Q: The target is the Activator of Hsp90 ATPase homologue 1/2-like C-terminal domain-containing protein from Eubacteriales: MTKKTYNKLPDIVRKVIIDASIEKVWSAISNSEALAAWLMPNDFQPILGHEFTFKSQPQRGWDGICYCKVAELDPPKKLGFTWSGNNMDQYVSFELKEMEGVTEFTLVHSGWSEEHAVIREVMYDGWGYILEDFKNKLGDKNDGYIN

The starting design is a 75-residue minibinder: SLRFIERWVRRVQEAVRVHAKQVSDSIPRLLRRLVRAERMAKANPGTAEQDRYIAEIKGIARQLFRQFAFMPPDQ

Predicted starting complex, target first:
Amino acid sequence: MTKKTYNKLPDIVRKVIIDASIEKVWSAISNSEALAAWLMPNDFQPILGHEFTFKSQPQRGWDGICYCKVAELDPPKKLGFTWSGNNMDQYVSFELKEMEGVTEFTLVHSGWSEEHAVIREVMYDGWGYILEDFKNKLGDKNDGYIN
Amino acid sequence: SLRFIERWVRRVQEAVRVHAKQVSDSIPRLLRRLVRAERMAKANPGTAEQDRYIAEIKGIARQLFRQFAFMPPDQ
């Protein structure tokens, strides 16, 4: 970390095919309790322009809080929110596409730069892991994933 | 599965080294627990014990993801 300016890095893009209806997958990303179960504790509401937080753990120089704002809301197809704070300017989106009895779920996480290249690699693999678990739980034989 | 976790652990270890001034002691502790659970899962293939270690790995991995995921750049 010796450069005064930092080059941009590619978005993280992850796709999973979920054996569930688009409405069921949408319900799992469009409310606070559902998001907390598979992603992180939060006070999200599905309202365009709503400001909310995801809560992590404090680190040295960071309060552990991710400040977000709902920037895209197109039920049941797309949810996008800004992810900012502590000199970060990032964006996360979930896009759903209905396909012959299943749902394609696409995660895009943008706003990466060389400054945190190593963290991006952790996140790239981490998103893959988290989403594979989410896919498997949601596609299981349950009517109440949120339990 | 376990091969994926091995690669991810390496990336987390590198991130801890590179960002040592930022990360709290909770991250290295979680990482040590994860590495131990991975070792135990590999030592017990095809058993109910392996399944329990894999579940522990998943829990710890989620905690590490949450702590690293959105950590800002060095200040």
């Amino acid at each position: 970390m010796t450069k005064k300016t930092y080059n941009k890095l590619p978005d993280i893009v992850r796709k999973v095919i979920i054996d569930a209806s688009i409405e069921k997958v949408w319900s799992a990303i469009s409310n606070s309790e559902a998001l907390a179960a598979w992603l992180m504790p939060n006070d999200f509401q599905p309202i365009l322009g709503h400001e909310f937080t995801f809560k992590s753990q404090p680190q040295r120089g960071w309060d552990g809080i991710c400040y977000c704002k709902v920037a895209e809301l197109d039920p049941p197809k797309k949810l996008g929110f800004t992810w900012s704070g502590n000199n970060m300017d990032q964006y996360v989106s979930f896009e759903l596409k209905e396909m012959e009895g299943v749902t394609e779920f696409t995660l895009v996480h943008s706003g990466w730069s060389e400054e945190h290249a190593v963290i991006r690699e952790v996140m790239y693999d981490g998103w893959g892991y988290i989403l594979e678990d989410f896919k498997n739980k949601l596609g299981d034989k349950n009517d109440g994933y949120i339990n | 599965s376990l091969r994926f976790i091995e690669r991810w652990v390496r990336r987390v270890q590198e991130a801890v080294r590179v960002h040592a001034k930022q990360v709290s002691d909770s991250i290295p502790r979680l990482l040590r627990r994860l590495v131990r659970a991975e070792r135990m899962a590999k030592a017990n293939p095809g058993t109910a014990e392996q399944d329990r270690y894999i579940a522990e790995i998943k829990g710890i991995a989620r905690q590490l993801f949450r702590q690293f995921a959105f950590m800002p750049p060095d200040q």

Where do they meet?

A: Binder helices 1 and 3 lie against the target helix bearing V122, M123, D125 and Y129, while the binder's tail reaches toward target W62 and W83. All structures and outcomes here are computed, not measured.

Q: Binder F65 sits against target L39, M123, G126, W127 and I130. Say we engineer in F65K. Gain, loss, or no real change in binding?

A: A large predicted loss. No reliable bound arrangement emerges, probably because this greasy patch cannot accommodate a charge.

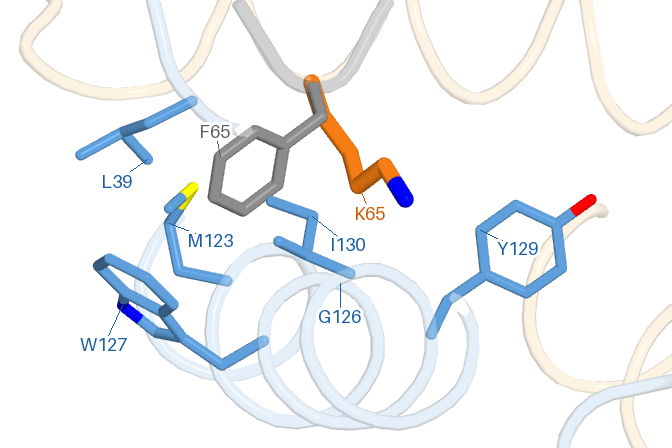
F65K, with the old side chain gray, the new one orange, and target residues including L39, M123 and W127 blue. Here and below, any dashes link polar atoms that lie close in one sampled model; the text goes by what most predictions agree on, which may be fewer bonds.

Q: Binder Q67 touches target Q57. With Q67Y, does the binder become less sticky?

A: No, it is predicted to be about equally sticky. Tyrosine keeps that contact and adds packing and a backbone hydrogen bond with target Q59, apparently to little benefit.

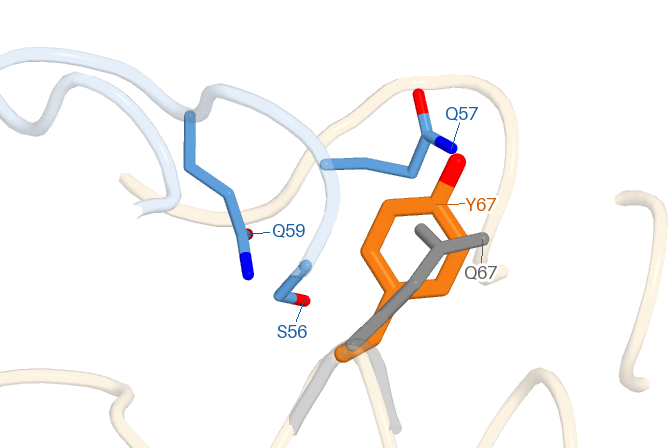
Q67Y beside target S56, Q57 and Q59.

Q: Binder K21 grazes target R60, A69 touches target M123, and M71 meets target W62 and I119. Would I regret ordering K21W, A69Y and M71H together?

A: Probably; predicted binding gets far worse. The complex is too uncertain to interpret, and no single mutation can be blamed.

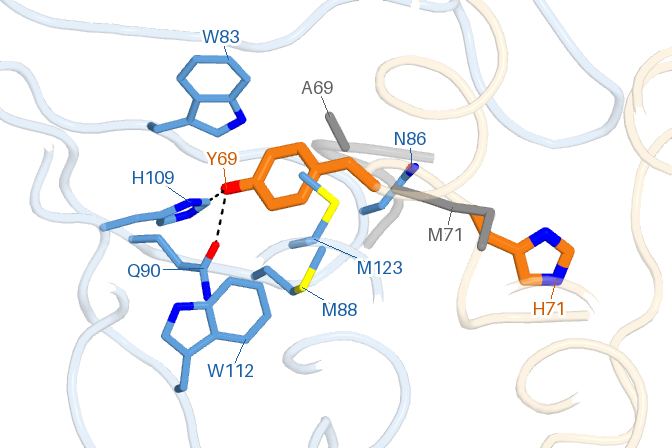
A69Y and M71H near target W83, H109 and M123.

Q: Binder I5 rests on target Y129. Would I5L help or hurt?

A: Neither, really, by prediction. Leucine meets the same ring, as one might expect of so similar a side chain.

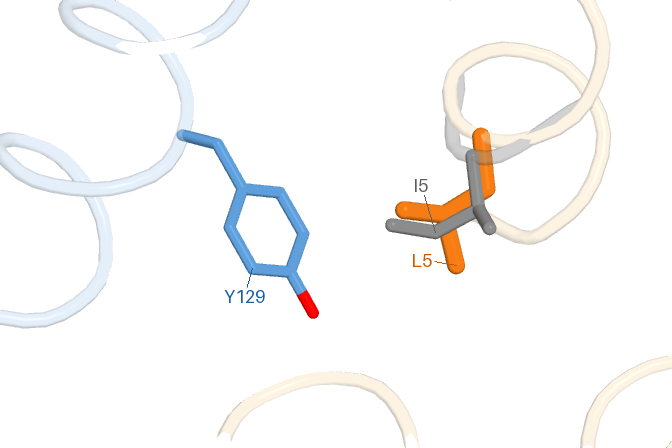
I5L beside target Y129.

Q: Binder F4 touches target D125 and Y129, A69 meets target M123, and F70 contacts target M40, C66, W83 and H109. Gain or loss from F4Y, A69F and F70M?

A: A predicted loss. Binder F69 reaches target M40, W83 and H109, M70 shifts toward target F54 and W62, and Y4 loses target D125. The new ring may displace its neighbor, but this step cannot separate the effects.

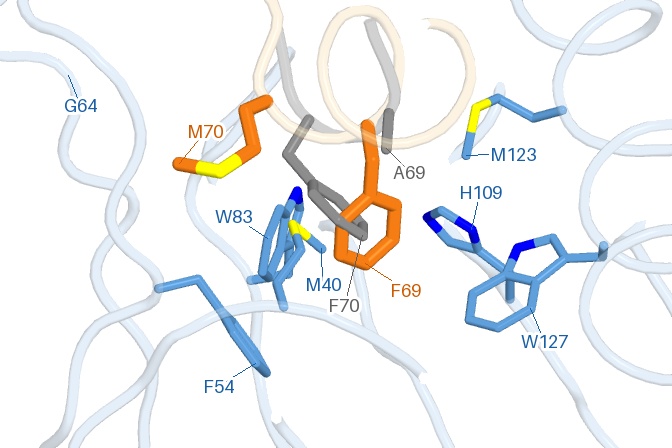
F70M and A69F among target M40, F54, W83 and H109.

Q: Back to binder F65 in its hydrophobic patch. Is the F65I variant less sticky?

A: Yes, less sticky in the predictions. Isoleucine loses target L39 and W127, suggesting that a shorter, branched side chain cannot span the patch.

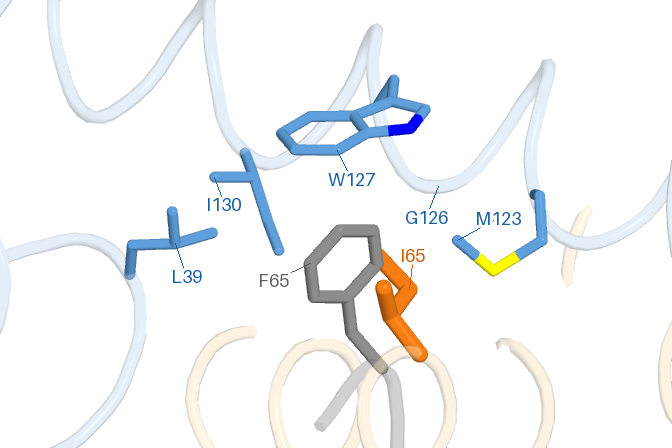
F65I with target L39, M123, W127 and I130.

Q: Binder S24 hydrogen-bonds to target Q59, R62 touches target I130 and pairs with D133, and M71 meets target W62 and I119. Would I regret S24D, R62W and M71F?

A: Probably; computed binding gets worse. The tryptophan reaches target W38 and L39 but forfeits the salt bridge. Binder D24 keeps only its backbone hydrogen bond, and F71 loses target W62. Any of these could contribute.

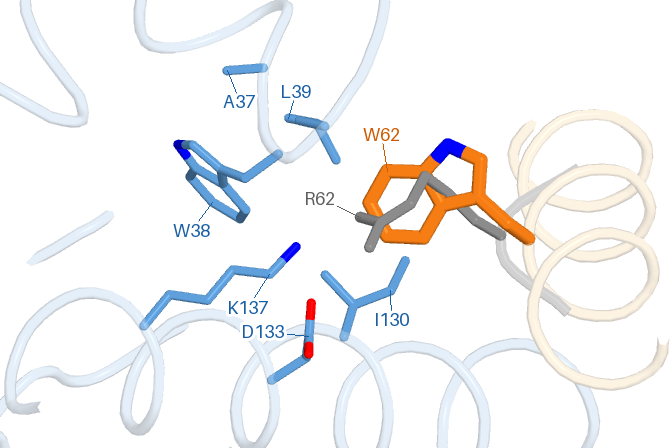
R62W near target W38, L39, I130 and D133.

Q: Would F65M, replacing the ring that spans target L39 to I130, help or hurt?

A: It is predicted to hurt. Methionine retains target W127 but misses L39. Taken with lysine and isoleucine, this suggests the patch prefers a broad aromatic face.

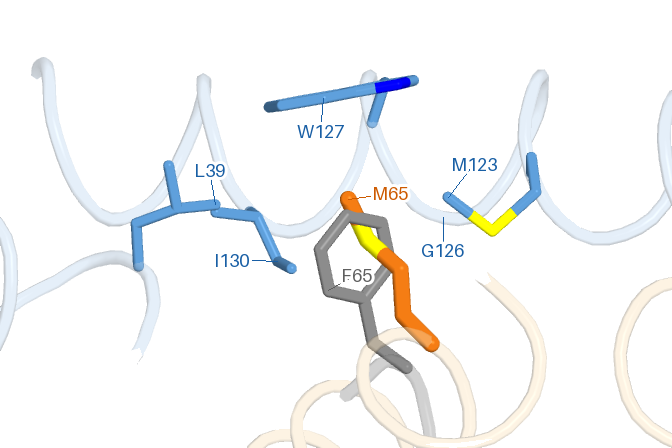
F65M with target L39, M123, W127 and I130.

Q: Binder P72 lies against target W62, N86 and M88. Say we make P72V. Gain, loss, or no real change?

A: No real change is predicted. Valine keeps target N86 and M88 but loses W62, so that contact seems dispensable here.

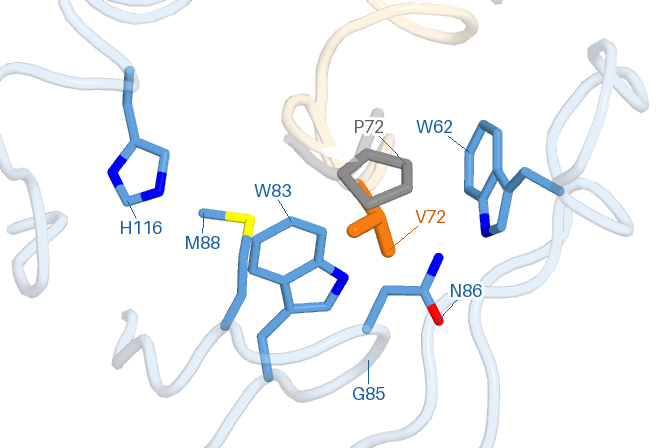
P72V near target W62, N86 and M88.

Q: Binder A69 touches just target M123. Does A69I make the binder less sticky?

A: No, about equally sticky as modelled. Isoleucine adds target M40, W83, H109 and W127, but binder F70 loses target M40 and H109. The neighbors may be competing for space. The starting design remains the current lead.

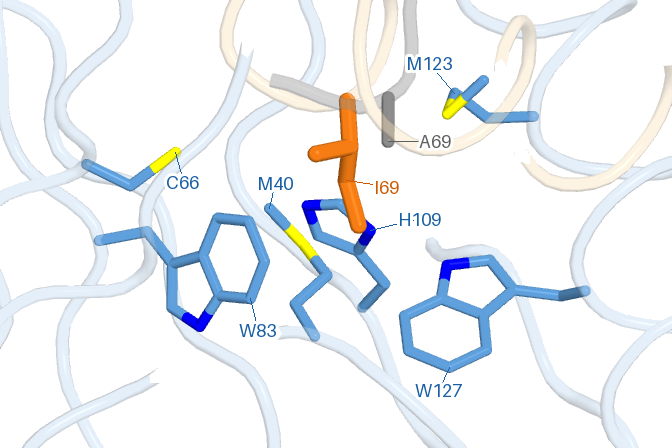
A69I among target M40, W83, H109 and M123.

Q: Binder F70 nestles against target M40, C66, W83 and H109. Is F70G something I'd regret ordering?

A: No, it improves predicted binding and becomes the current lead. The ring's packing goes, but the binder backbone now hydrogen-bonds from G70 to target W62, from A69 to target W83, and from Q67 to target S56. Glycine's small size and flexibility plausibly let this segment settle closer.

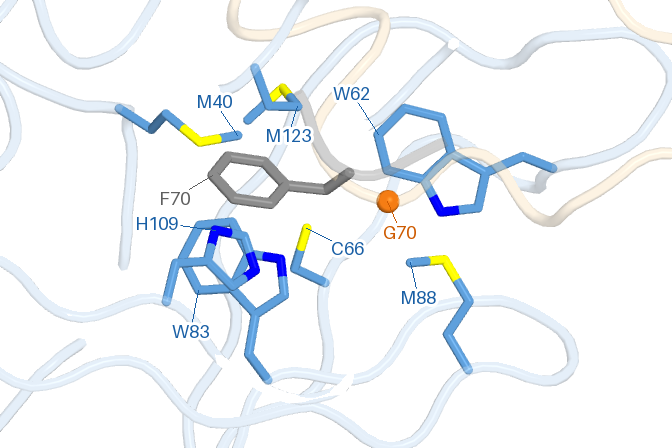
F70G with target M40, W62, C66 and W83.

Q: Binder A15 only brushes target V118 and V122. Would adding A15Q help or hurt?

A: Hurt, badly, by prediction. Glutamine presses on target V118, while binder R7 loses its salt bridge to target D125, and binder H19 moves from target I119 to V118. The extra bulk may push helix 1 out of position.

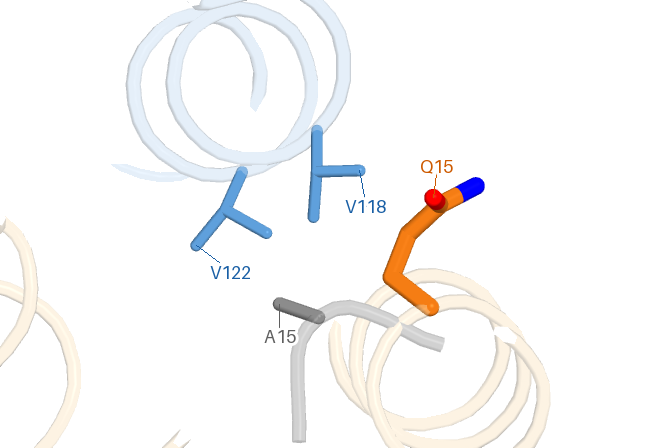
A15Q beside target V118 and V122.

Q: Binder F4 meets target D125 and Y129, F65 fills its patch, and M71 now touches target Q59 and I119. Gain or loss from F4L, F65T and M71Q?

A: A large predicted loss. Binder L4 has no lasting contact, T65 loses target L39 and W127, and Q71 loses target I119. Earlier steps make F65T a suspect, though the others may contribute.

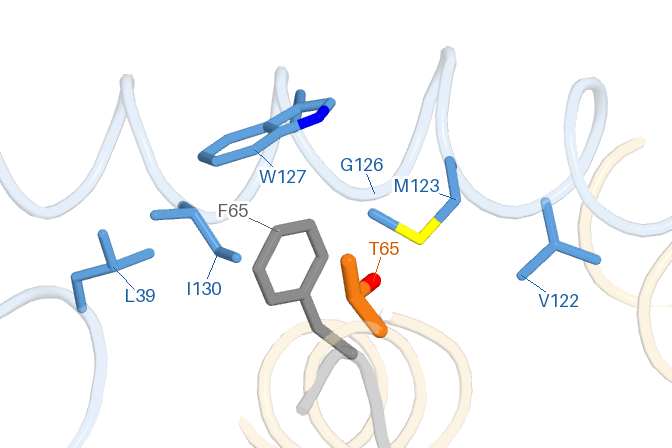
F65T with target L39, M123, W127 and I130.

Q: Binder I57 hardly reaches target Y129. Is the I57F variant less sticky?

A: No, its predicted stickiness is about the same. Phenylalanine also just skims that tyrosine, so the position looks peripheral. The current lead still carries only F70G.

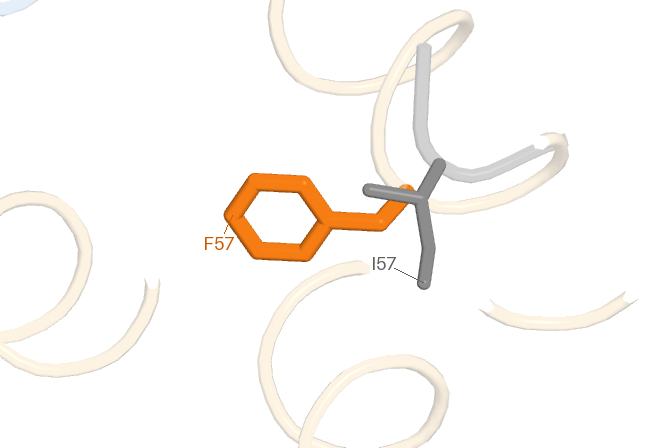
I57F, with no target residue near enough to draw.

Q: Binder R11 forms salt bridges with target E121 and D125, Q67 contacts target S56, Q57 and Q59, and D74 has no stable partner. Would I regret R11V, Q67S and D74P?

A: No, predicted binding improves, and all three join the current lead. Valine gives up the salt bridges and sits against target E121 and V122. Serine keeps the backbone hydrogen bond to target S56, and proline grazes target E115. Nonpolar packing or a stiffer tail might help, but no mutation can be credited alone.

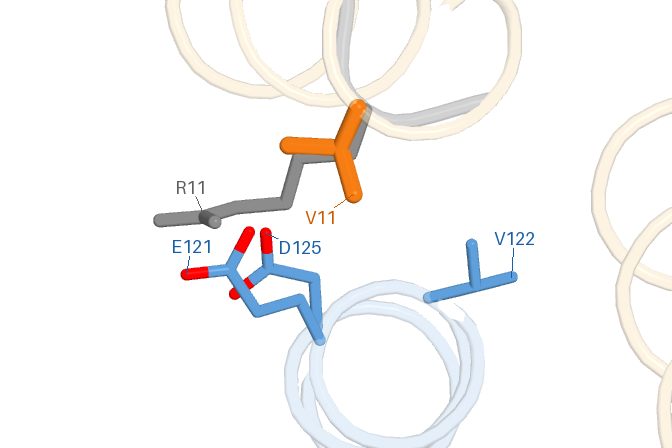
R11V near target E121, V122 and D125.

Q: Binder W8 lies against target V122, D125 and G126, and hydrogen-bonds to the V122 backbone. Would W8F help or hurt?

A: It is predicted to help, and it is kept. Phenylalanine lacks that hydrogen bond and rests on target D125 and Y129. Binder R7 and K58 gain salt bridges to target E121 and E132 respectively, while binder F4 and I5 lose their packing. The smaller ring may let the helices reseat.

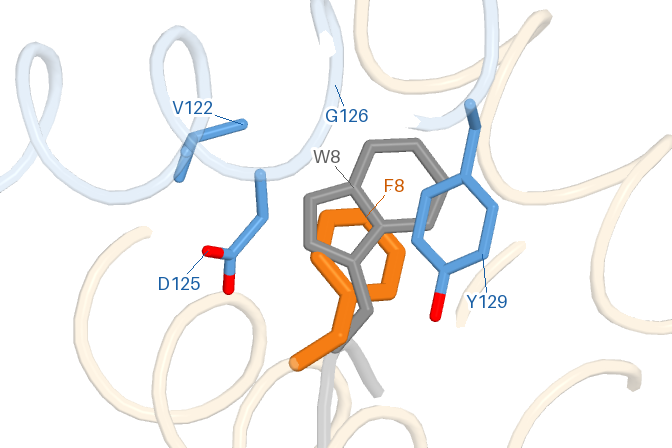
W8F with target V122, D125, G126 and Y129.

Q: Which design comes out best overall?

A: The one carrying W8F, R11V, Q67S, F70G and D74P. It is predicted to bind far better than the start, with a confidently modelled interface: SLRFIERFVRVVQEAVRVHAKQVSDSIPRLLRRLVRAERMAKANPGTAEQDRYIAEIKGIARQLFRSFAGMPPPQ

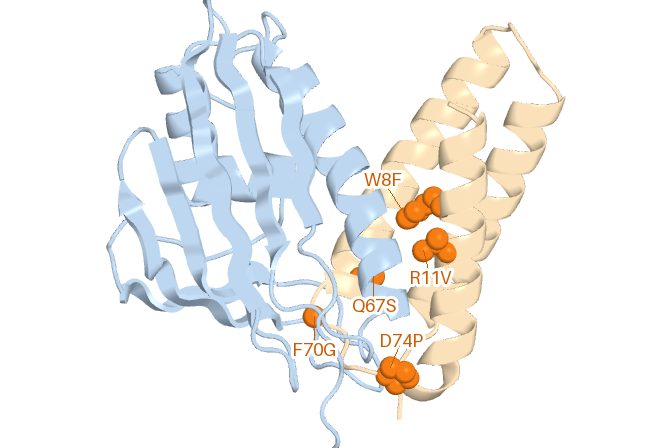
The final complex, with the target pale blue, the binder pale orange, and side chains that differ from the start as orange spheres.

Q: So what does this target want from a binder?

A: The predictions favor phenylalanine at binder position 65, covering the target patch around L39, M123, W127 and I130. They favor glycine at 70, where backbone hydrogen bonds appear to be worth more than a ring. On helix 1, they prefer phenylalanine to tryptophan at 8, and a small alanine at 15. Binder V11, S67 and P74 are supported only as a group.

Around that core, the best model pairs binder R7, K58 and R62 with the target's acidic E121, D125, E132 and D133, and sets binder F68 and M71 against target I119. The predictions argue against lysine or smaller nonaromatic side chains at 65, and against glutamine at 15. They also give no reason to chase extra contacts with bulk at 67 or 69.